# A minibinder for a family 2 glycosyl transferase

The target is a family 2 glycosyl transferase from *Winogradskyella sediminis*.

Target sequence: MHVGLIIVFNHFKDSQLKSDFITSLKALHNIKICLVCNSNDDIVLEQLNEIAYHGDHIAVVSTKRTKSTSSAVKAGARYVYNHYNLKYVGYIADFSSLESFEFVKKFESHQQTIITLIKEEIAAKKVKQTYYQSLFSIPKHLDKVLAMSQKIS

Starting binder: MATKEEKKKEKIRKLAKSNVRILYRAELRALPKGDKKAKRKARRKERKAKREAERKPDEKFWKGLKKLIEKVKDPRAKAIAERNYERALKLMKE

Backbone model:
């Protein structure tokens, strides 16, 4: 099953491009990764291009100027749906925080559980569906999965 | 085999397009704000260089970009463009 991962970069921050994060993205060979540069900053764009240089499964998209978070996620979605045959695409809407780095690591370890949850959510819906019903927030769905198994009540 | 050579050529094209963007944007930023004629000429040069980068960025193309790299004042942009240049030359020699 082919899964996609969209990560939106809204600002340049030194912590976003640490070598262990780059190594983690390169190691995710079974996931199609789209890095979205949501700015007109050539330096940020080239740092993302550096990540993608060694990763055939990693693509970079630029919004060319800062747009809303929703628009930036949609730009990534259009790219991955047009270039790959994917059924499930998770997104991290703002990688400018250290929390987002942990979400990528947790997504990898909980990927199948999250996909099962998404399948159940899709099957439970009887109303009109769009392509974006397979487009889901990774932090939100990680919260659901972890709450189910590790909650203290 | 043909997939490996095609991937190498695509990497060289991507490096060339990145350098065209970086170098010609630096040129545009250095032009006087009110000089619309110079800006149009610079944009025309950028479009031509972009087409060449997509078609076949050979050694002559890269030598032309090296001259632009040497004129760049922004040290971060210069470092990125130099890295891309060296990577492209290495790939072309393989």
């Amino acid at each position: 099953m082919h899964v996609g991962l969209i990560i939106v970069f809204n600002h340049f921050k030194d912590s976003q491009l640490k070598s262990d994060f780059i190594t983690s993205l390169k190691a995710l060979h079974n996931i199609k990764i789209c890095l979205v540069c949501n700015s007109n900053d050539d330096i940020v764009l080239e740092q993302l291009n550096e990540i993608a240089y060694h990763g055939d499964h990693i693509a970079v998209v630029s919004t060319k100027r800062t747009k809303s978070t929703s628009s930036a996620v949609k730009a990534g979605a259009r790219y991955v749906y047009n270039h790959y045959n994917l059924k499930y695409v998770g997104y991290i809407a703002d990688f400018s925080s250290l929390e987002s780095f942990e979400f990528v690591k947790k997504f990898e370890s909980h990927q199948q559980t999250i996909i099962t949850l998404i399948k159940e959510e899709i099957a439970a819906k009887k109303v009109k569906q769009t392509y974006y019903q397979s487009l889901f927030s990774i932090p939100k769905h990680l919260d659901k999965v972890l709450a189910m198994s590790q909650k203290i009540s | 085999m043909a997939t490996k050579e095609e991937k190498k050529k695509e990497k060289i094209r991507k490096l060339a397009k990145s350098n065209v963007r970086i170098l010609y944007r630096a040129e545009l930023r250095a032009l006087p704000k009110g000089d619309k004629k110079a800006k149009r000429k610079a944009r025309r040069k950028e479009r031509k260089a972009k087409r060449e980068a997509e078609r076949k960025p050979d050694e002559k193309f890269w030598k032309g970009l090296k001259k632009l790299i040497e004129k760049v004042k922004d040290p971060r942009a210069k470092a990125i463009a130099e890295r891309n240049y060296e990577r492209a030359l290495k790939l072309m020699k393989e």

All structures here were modeled, and all binding outcomes are predictions drawn from those models rather than measurements.

## The helical face from Asp42 to Tyr53

The first variant was R21Y/I22H/N84H/L91Y. In binder helix 1, Arg21 had formed salt bridges with target Asp42 and Glu46 and leaned on Leu45, while Ile22 rested against Glu46. Helix 4's Asn84 and Leu91 only grazed the target. The variant came out far behind in the prediction, with no reliable placement. Losing arginine's charge may have contributed.

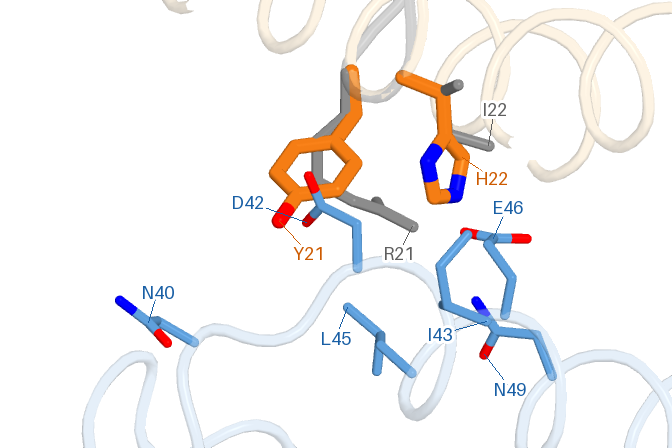
R21Y/I22H near target Asp42, Leu45 and Glu46, with old side chains gray, new ones orange and target residues blue. Only one of the repeated predictions is pictured each time, with dashes for its possible hydrogen bonds; the text counts only contacts that most of the models share.

R25Q/I80L/R87K/L91Q altered binder Arg25, paired with target Asp42; Ile80, lying against Glu46; Arg87, touching Glu50 and Tyr53; and the peripheral Leu91. The prediction put it far behind, without a dependable pose. Lysine keeps arginine's charge but offers fewer hydrogen bonds, one possible cost among several.

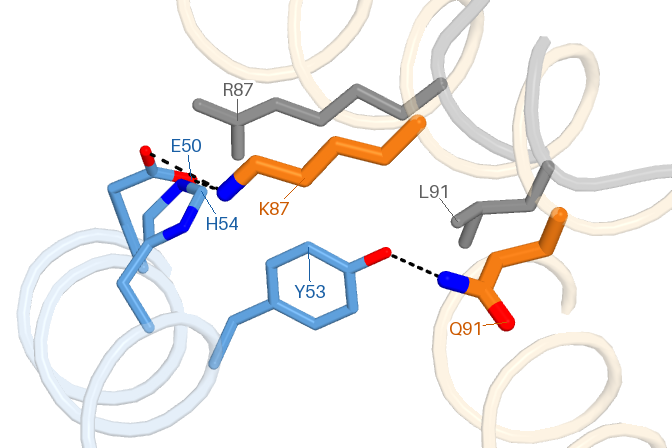
R87K/L91Q beside target Glu50, Tyr53 and His54.

In L15V/S18R/I80H/R87N, binder Ile80 and Arg87 changed along with Leu15, which lay against target Tyr53, and Ser18, hydrogen-bonded to Glu46. This came out far behind, its position unresolved. Arginine may have been too bulky for position 18.

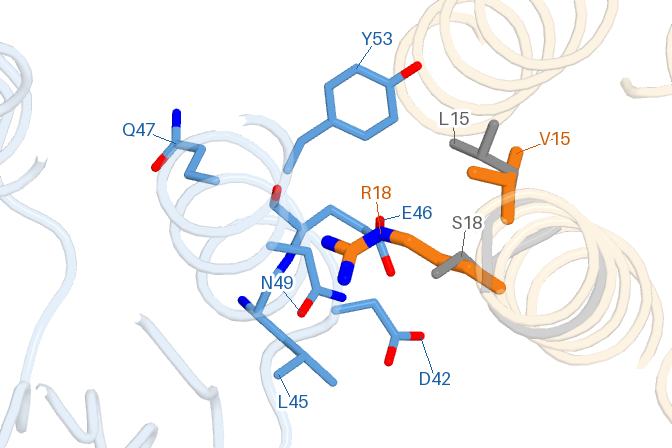
S18R/L15V near target Glu46, Asn49 and Tyr53.

K11R/R83Y replaced a lysine that brushed target Tyr53 and an arginine paired with Glu50. It too fell far behind, and no convincing complex emerged. Tyrosine could not preserve the salt bridge, a plausible liability.

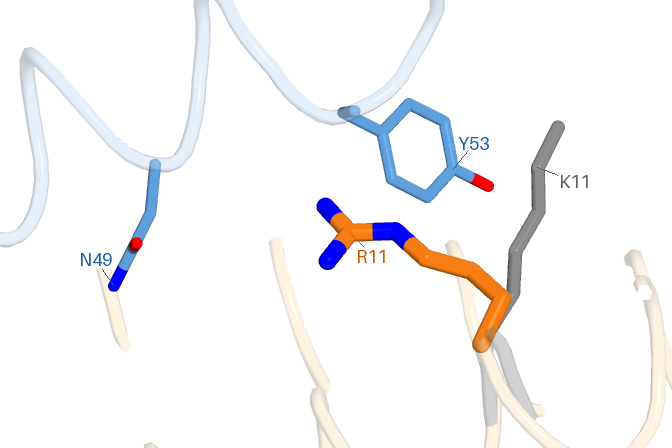
K11R beside target Asn49 and Tyr53.

K7I/K11L/I80M/R87E changed binder Lys7, paired with target Asp56, together with the residues facing Tyr53, Glu46 and Glu50. The outcome was far behind the parent sequence, with an uncertain pose. Every change at a charged position removed a positive charge, probably unhelpful against an acidic surface.

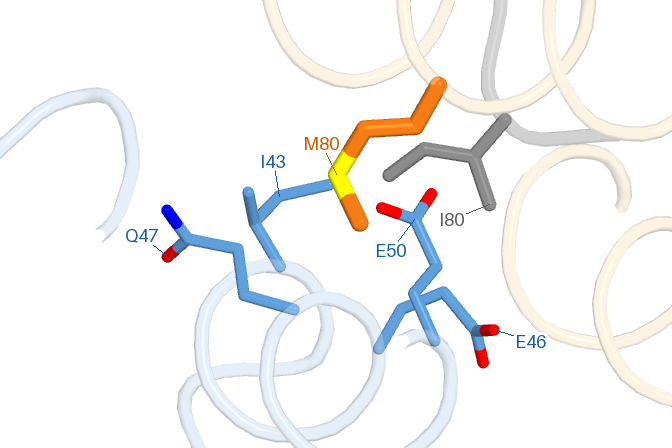
I80M near target Ile43, Glu46, Gln47 and Glu50.

R25E/R87Q substituted the arginines paired with target Asp42 and Glu50. Modeling left it far behind and could not settle its position. Glutamate at 25 may have been repelled by Asp42.

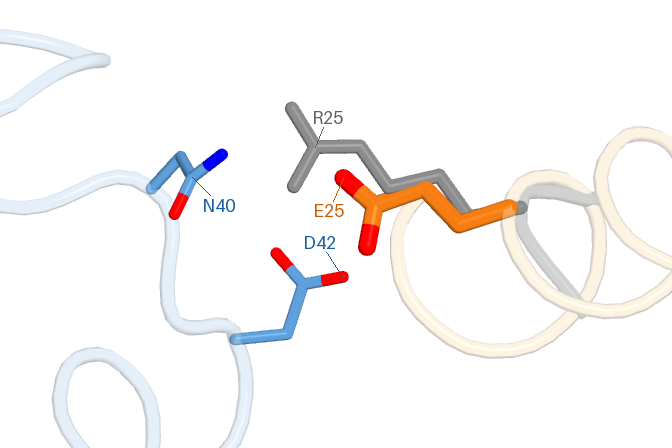
R25E beside target Asn40 and Asp42.

K7R/I80K/R83N/L91M changed the binder's contacts with target Asp56, Glu46, Glu50 and, marginally, Tyr53. It came out far behind, lacking a credible pose. Asparagine at 83 perhaps lacked the reach and charge to engage Glu50.

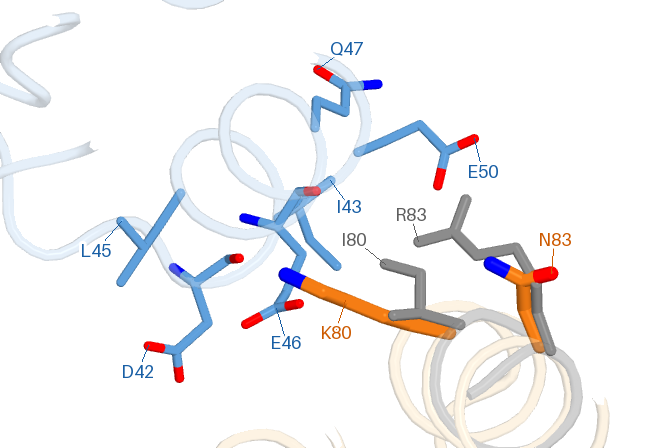
I80K/R83N near target Ile43, Glu46 and Glu50.

R21Q/R25K/R76Q/R83Q replaced the arginines facing target Asp42, Glu46 and Glu50, plus Arg76, which rested on Ile43. The prediction placed it far behind, with no trustworthy arrangement. The net loss of positive charge was a possible cause.

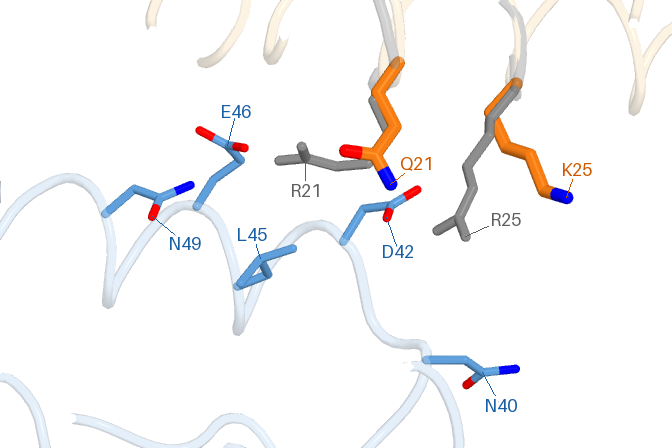
R21Q/R25K near target Asp42, Leu45 and Glu46.

S18P/I22E changed a serine and an isoleucine that both touched target Glu46. This variant trailed by a wide margin and found no clear pose. Proline may have distorted helix 1, and glutamate may have repelled Glu46.

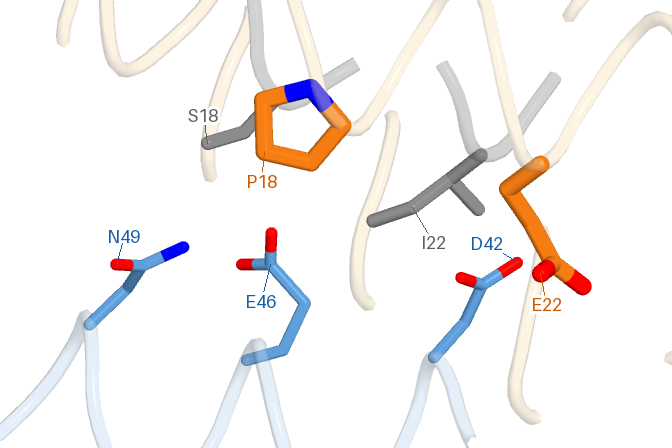
S18P/I22E near target Asp42, Glu46 and Asn49.

## The region around Leu45

R21M/R25Q/E59K/D74S replaced the helix 1 arginines that paired with target Asp42, with Arg21 also touching Glu46 and Leu45. Binder Glu59 (helix 3) and Asp74 (a loop) had no steady target contacts. The variant came out far ahead in the prediction and became the parent sequence.

The binder shifted. Met21 nestled against target Leu45 and the strand residues Val60, Val61 and Ser62, while Gln25 hydrogen-bonded to Asp42, Ser62 and the Asn40 backbone. Binder Lys14 reached the backbone of target Ala52 and Gly55, and Lys7 lost Asp56. Ser74 skimmed Asp42; Lys59 made no lasting contact. Methionine's flexible, nonpolar chain probably suited the hydrophobic patch, though no change was isolated and R25Q had already appeared in a losing variant.

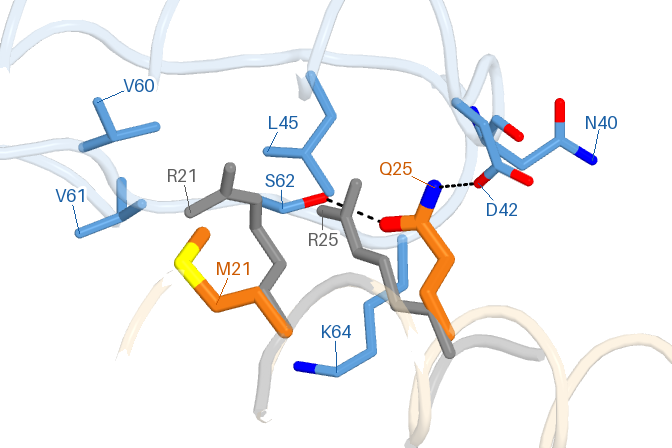
R25Q/R21M near target Asp42, Leu45, Val60, Val61 and Ser62.

M21R/Q25R/E54D/N84Q restored arginines in place of that methionine packing and glutamine hydrogen bonding. It also changed binder Glu54 (helix 2), which grazed target Tyr79 and His83, and Asn84, which grazed Glu50. It came out far behind, with no secure pose, suggesting that the earlier gain depended on position 21, position 25 or both.

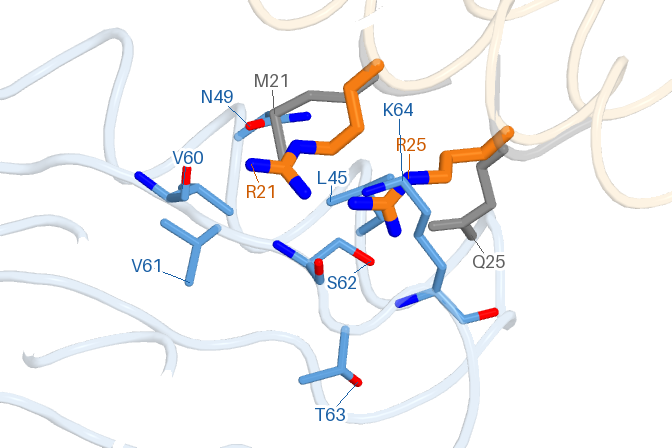
M21R/Q25R near target Leu45, Val60, Ser62 and Lys64.

## Asn49, Tyr53 and the flanking aspartates

E10R/S18G changed helix 1's Glu10, at the fringe of target Asp56, and Ser18, by then hydrogen-bonded to Asn49. The prediction put it ahead, and both changes were carried forward. Arg10 formed a salt bridge with Asp56, and Gly18 bonded to Asn49 through its backbone. Binder Ile22 regained target Glu46, while Gln25 traded Asn40 and Asp42 for Leu45 and Lys64. The charge reversal plausibly turned repulsion into attraction, and glycine may have allowed a closer approach, but their contributions could not be separated.

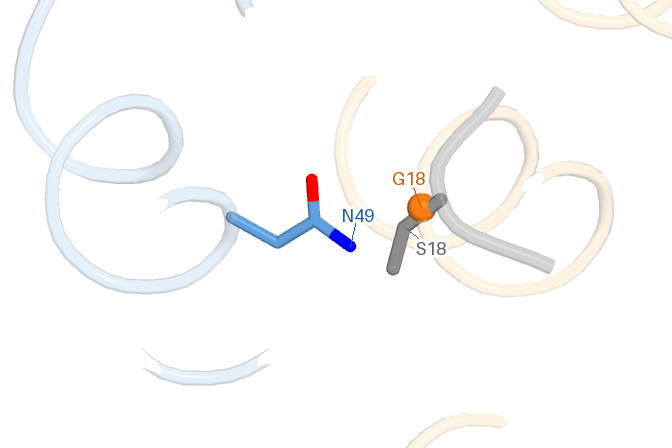
S18G beside target Asn49.

K11S/L15W replaced the binder lysine and leucine that now both lay against target Tyr53. It came out behind. Trp15 still met the ring, but Ser11 had no steady contact, and binder Gln25 gained a bond to the target's Ser39 backbone. Serine was probably too short to cover the tyrosine, although tryptophan's bulk may also have mattered.

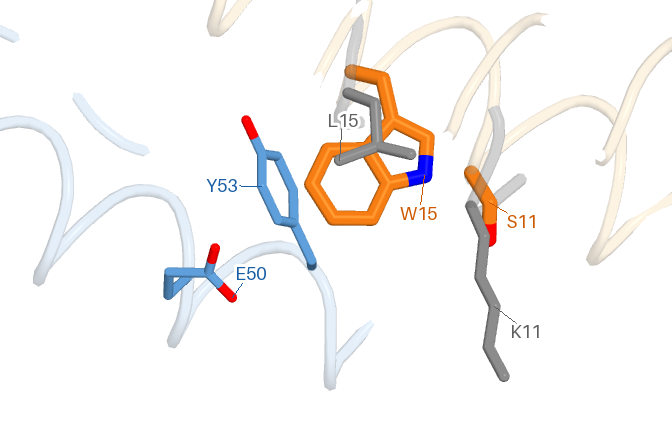
L15W/K11S near target Glu50 and Tyr53.

R10Q/R76F removed the arginines paired with target Asp56 and Asp41; Arg76 also rested on Asp42 and Ile43. The variant finished far behind, with no well-defined placement. Neither replacement could form a salt bridge, which likely loosened both flanks of the site.

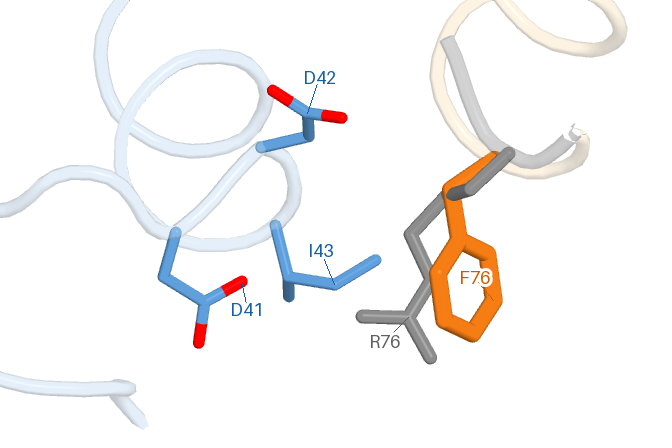
R76F near target Asp41, Asp42 and Ile43.

K11R/A77M changed the lysine on target Tyr53 and a helix 4 alanine that just reached Asp42. It came out far behind in the prediction. Arg11 kept Tyr53 and Met77 pressed against Asp42. Despite some new polar contacts, binder Gly18 lost Asn49, Ile22 and Gln25 lost Leu45, and binder Arg43 approached the like-charged target Arg65. Methionine may have wedged the binder out of position, though K11R had also featured in an earlier losing variant.

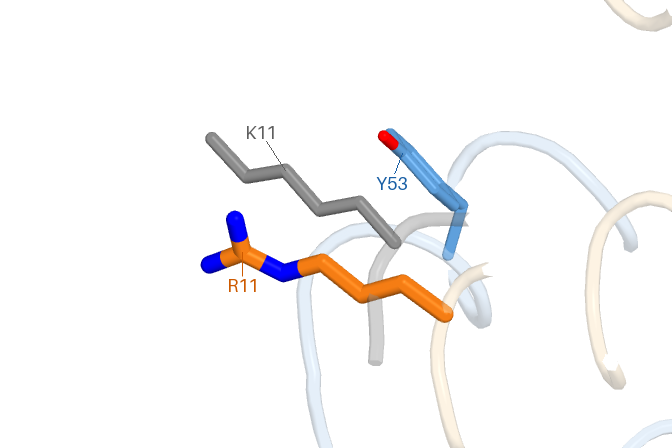
K11R beside target Tyr53.

## What the target asks of a binder

The best design carried E10R/S18G/R21M/R25Q/E59K/D74S. It came out far ahead of the start, with a confidently modeled interface.

Final binder: MATKEEKKKRKIRKLAKGNVMILYQAELRALPKGDKKAKRKARRKERKAKREAERKPDKKFWKGLKKLIEKVKSPRAKAIAERNYERALKLMKE

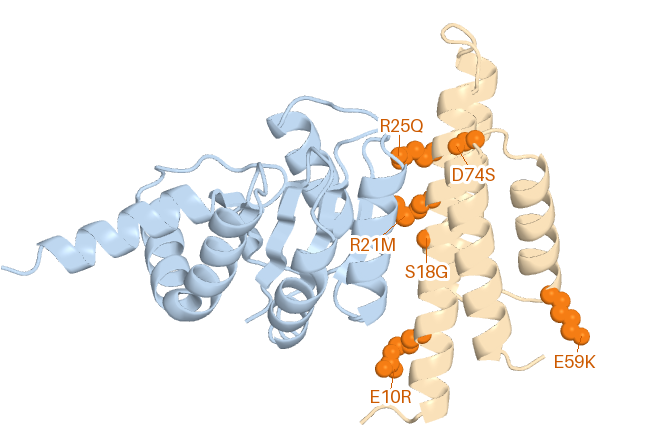
The final complex, with the target pale blue, the binder pale orange and changed side chains as orange spheres.

The predictions favor a nonpolar center, with binder Met21 on target Leu45, Val60 and Val61, Ile22 on Leu45 and Glu46, and Lys11 and Leu15 covering Tyr53. They favor a small residue at 18 beside Asn49, a neutral polar one at 25 bonding to Ser62, and Lys14 bonding to the target backbone around Gly55.

Around that center they favor positive charge: binder Arg10, Arg29, Arg76, Arg83 and Arg87 paired with target Asp56, Asp42, Asp41, Glu46 and Glu50, respectively. Conversely, the binder's own Glu46 paired with target Lys64.

They argue against stripping those arginines, placing acids opposite the target's carboxylates, restoring arginines at 21 and 25, shortening Lys11, or adding bulk at 18 or 77. Because every variant combined changes, these preferences remain inferences.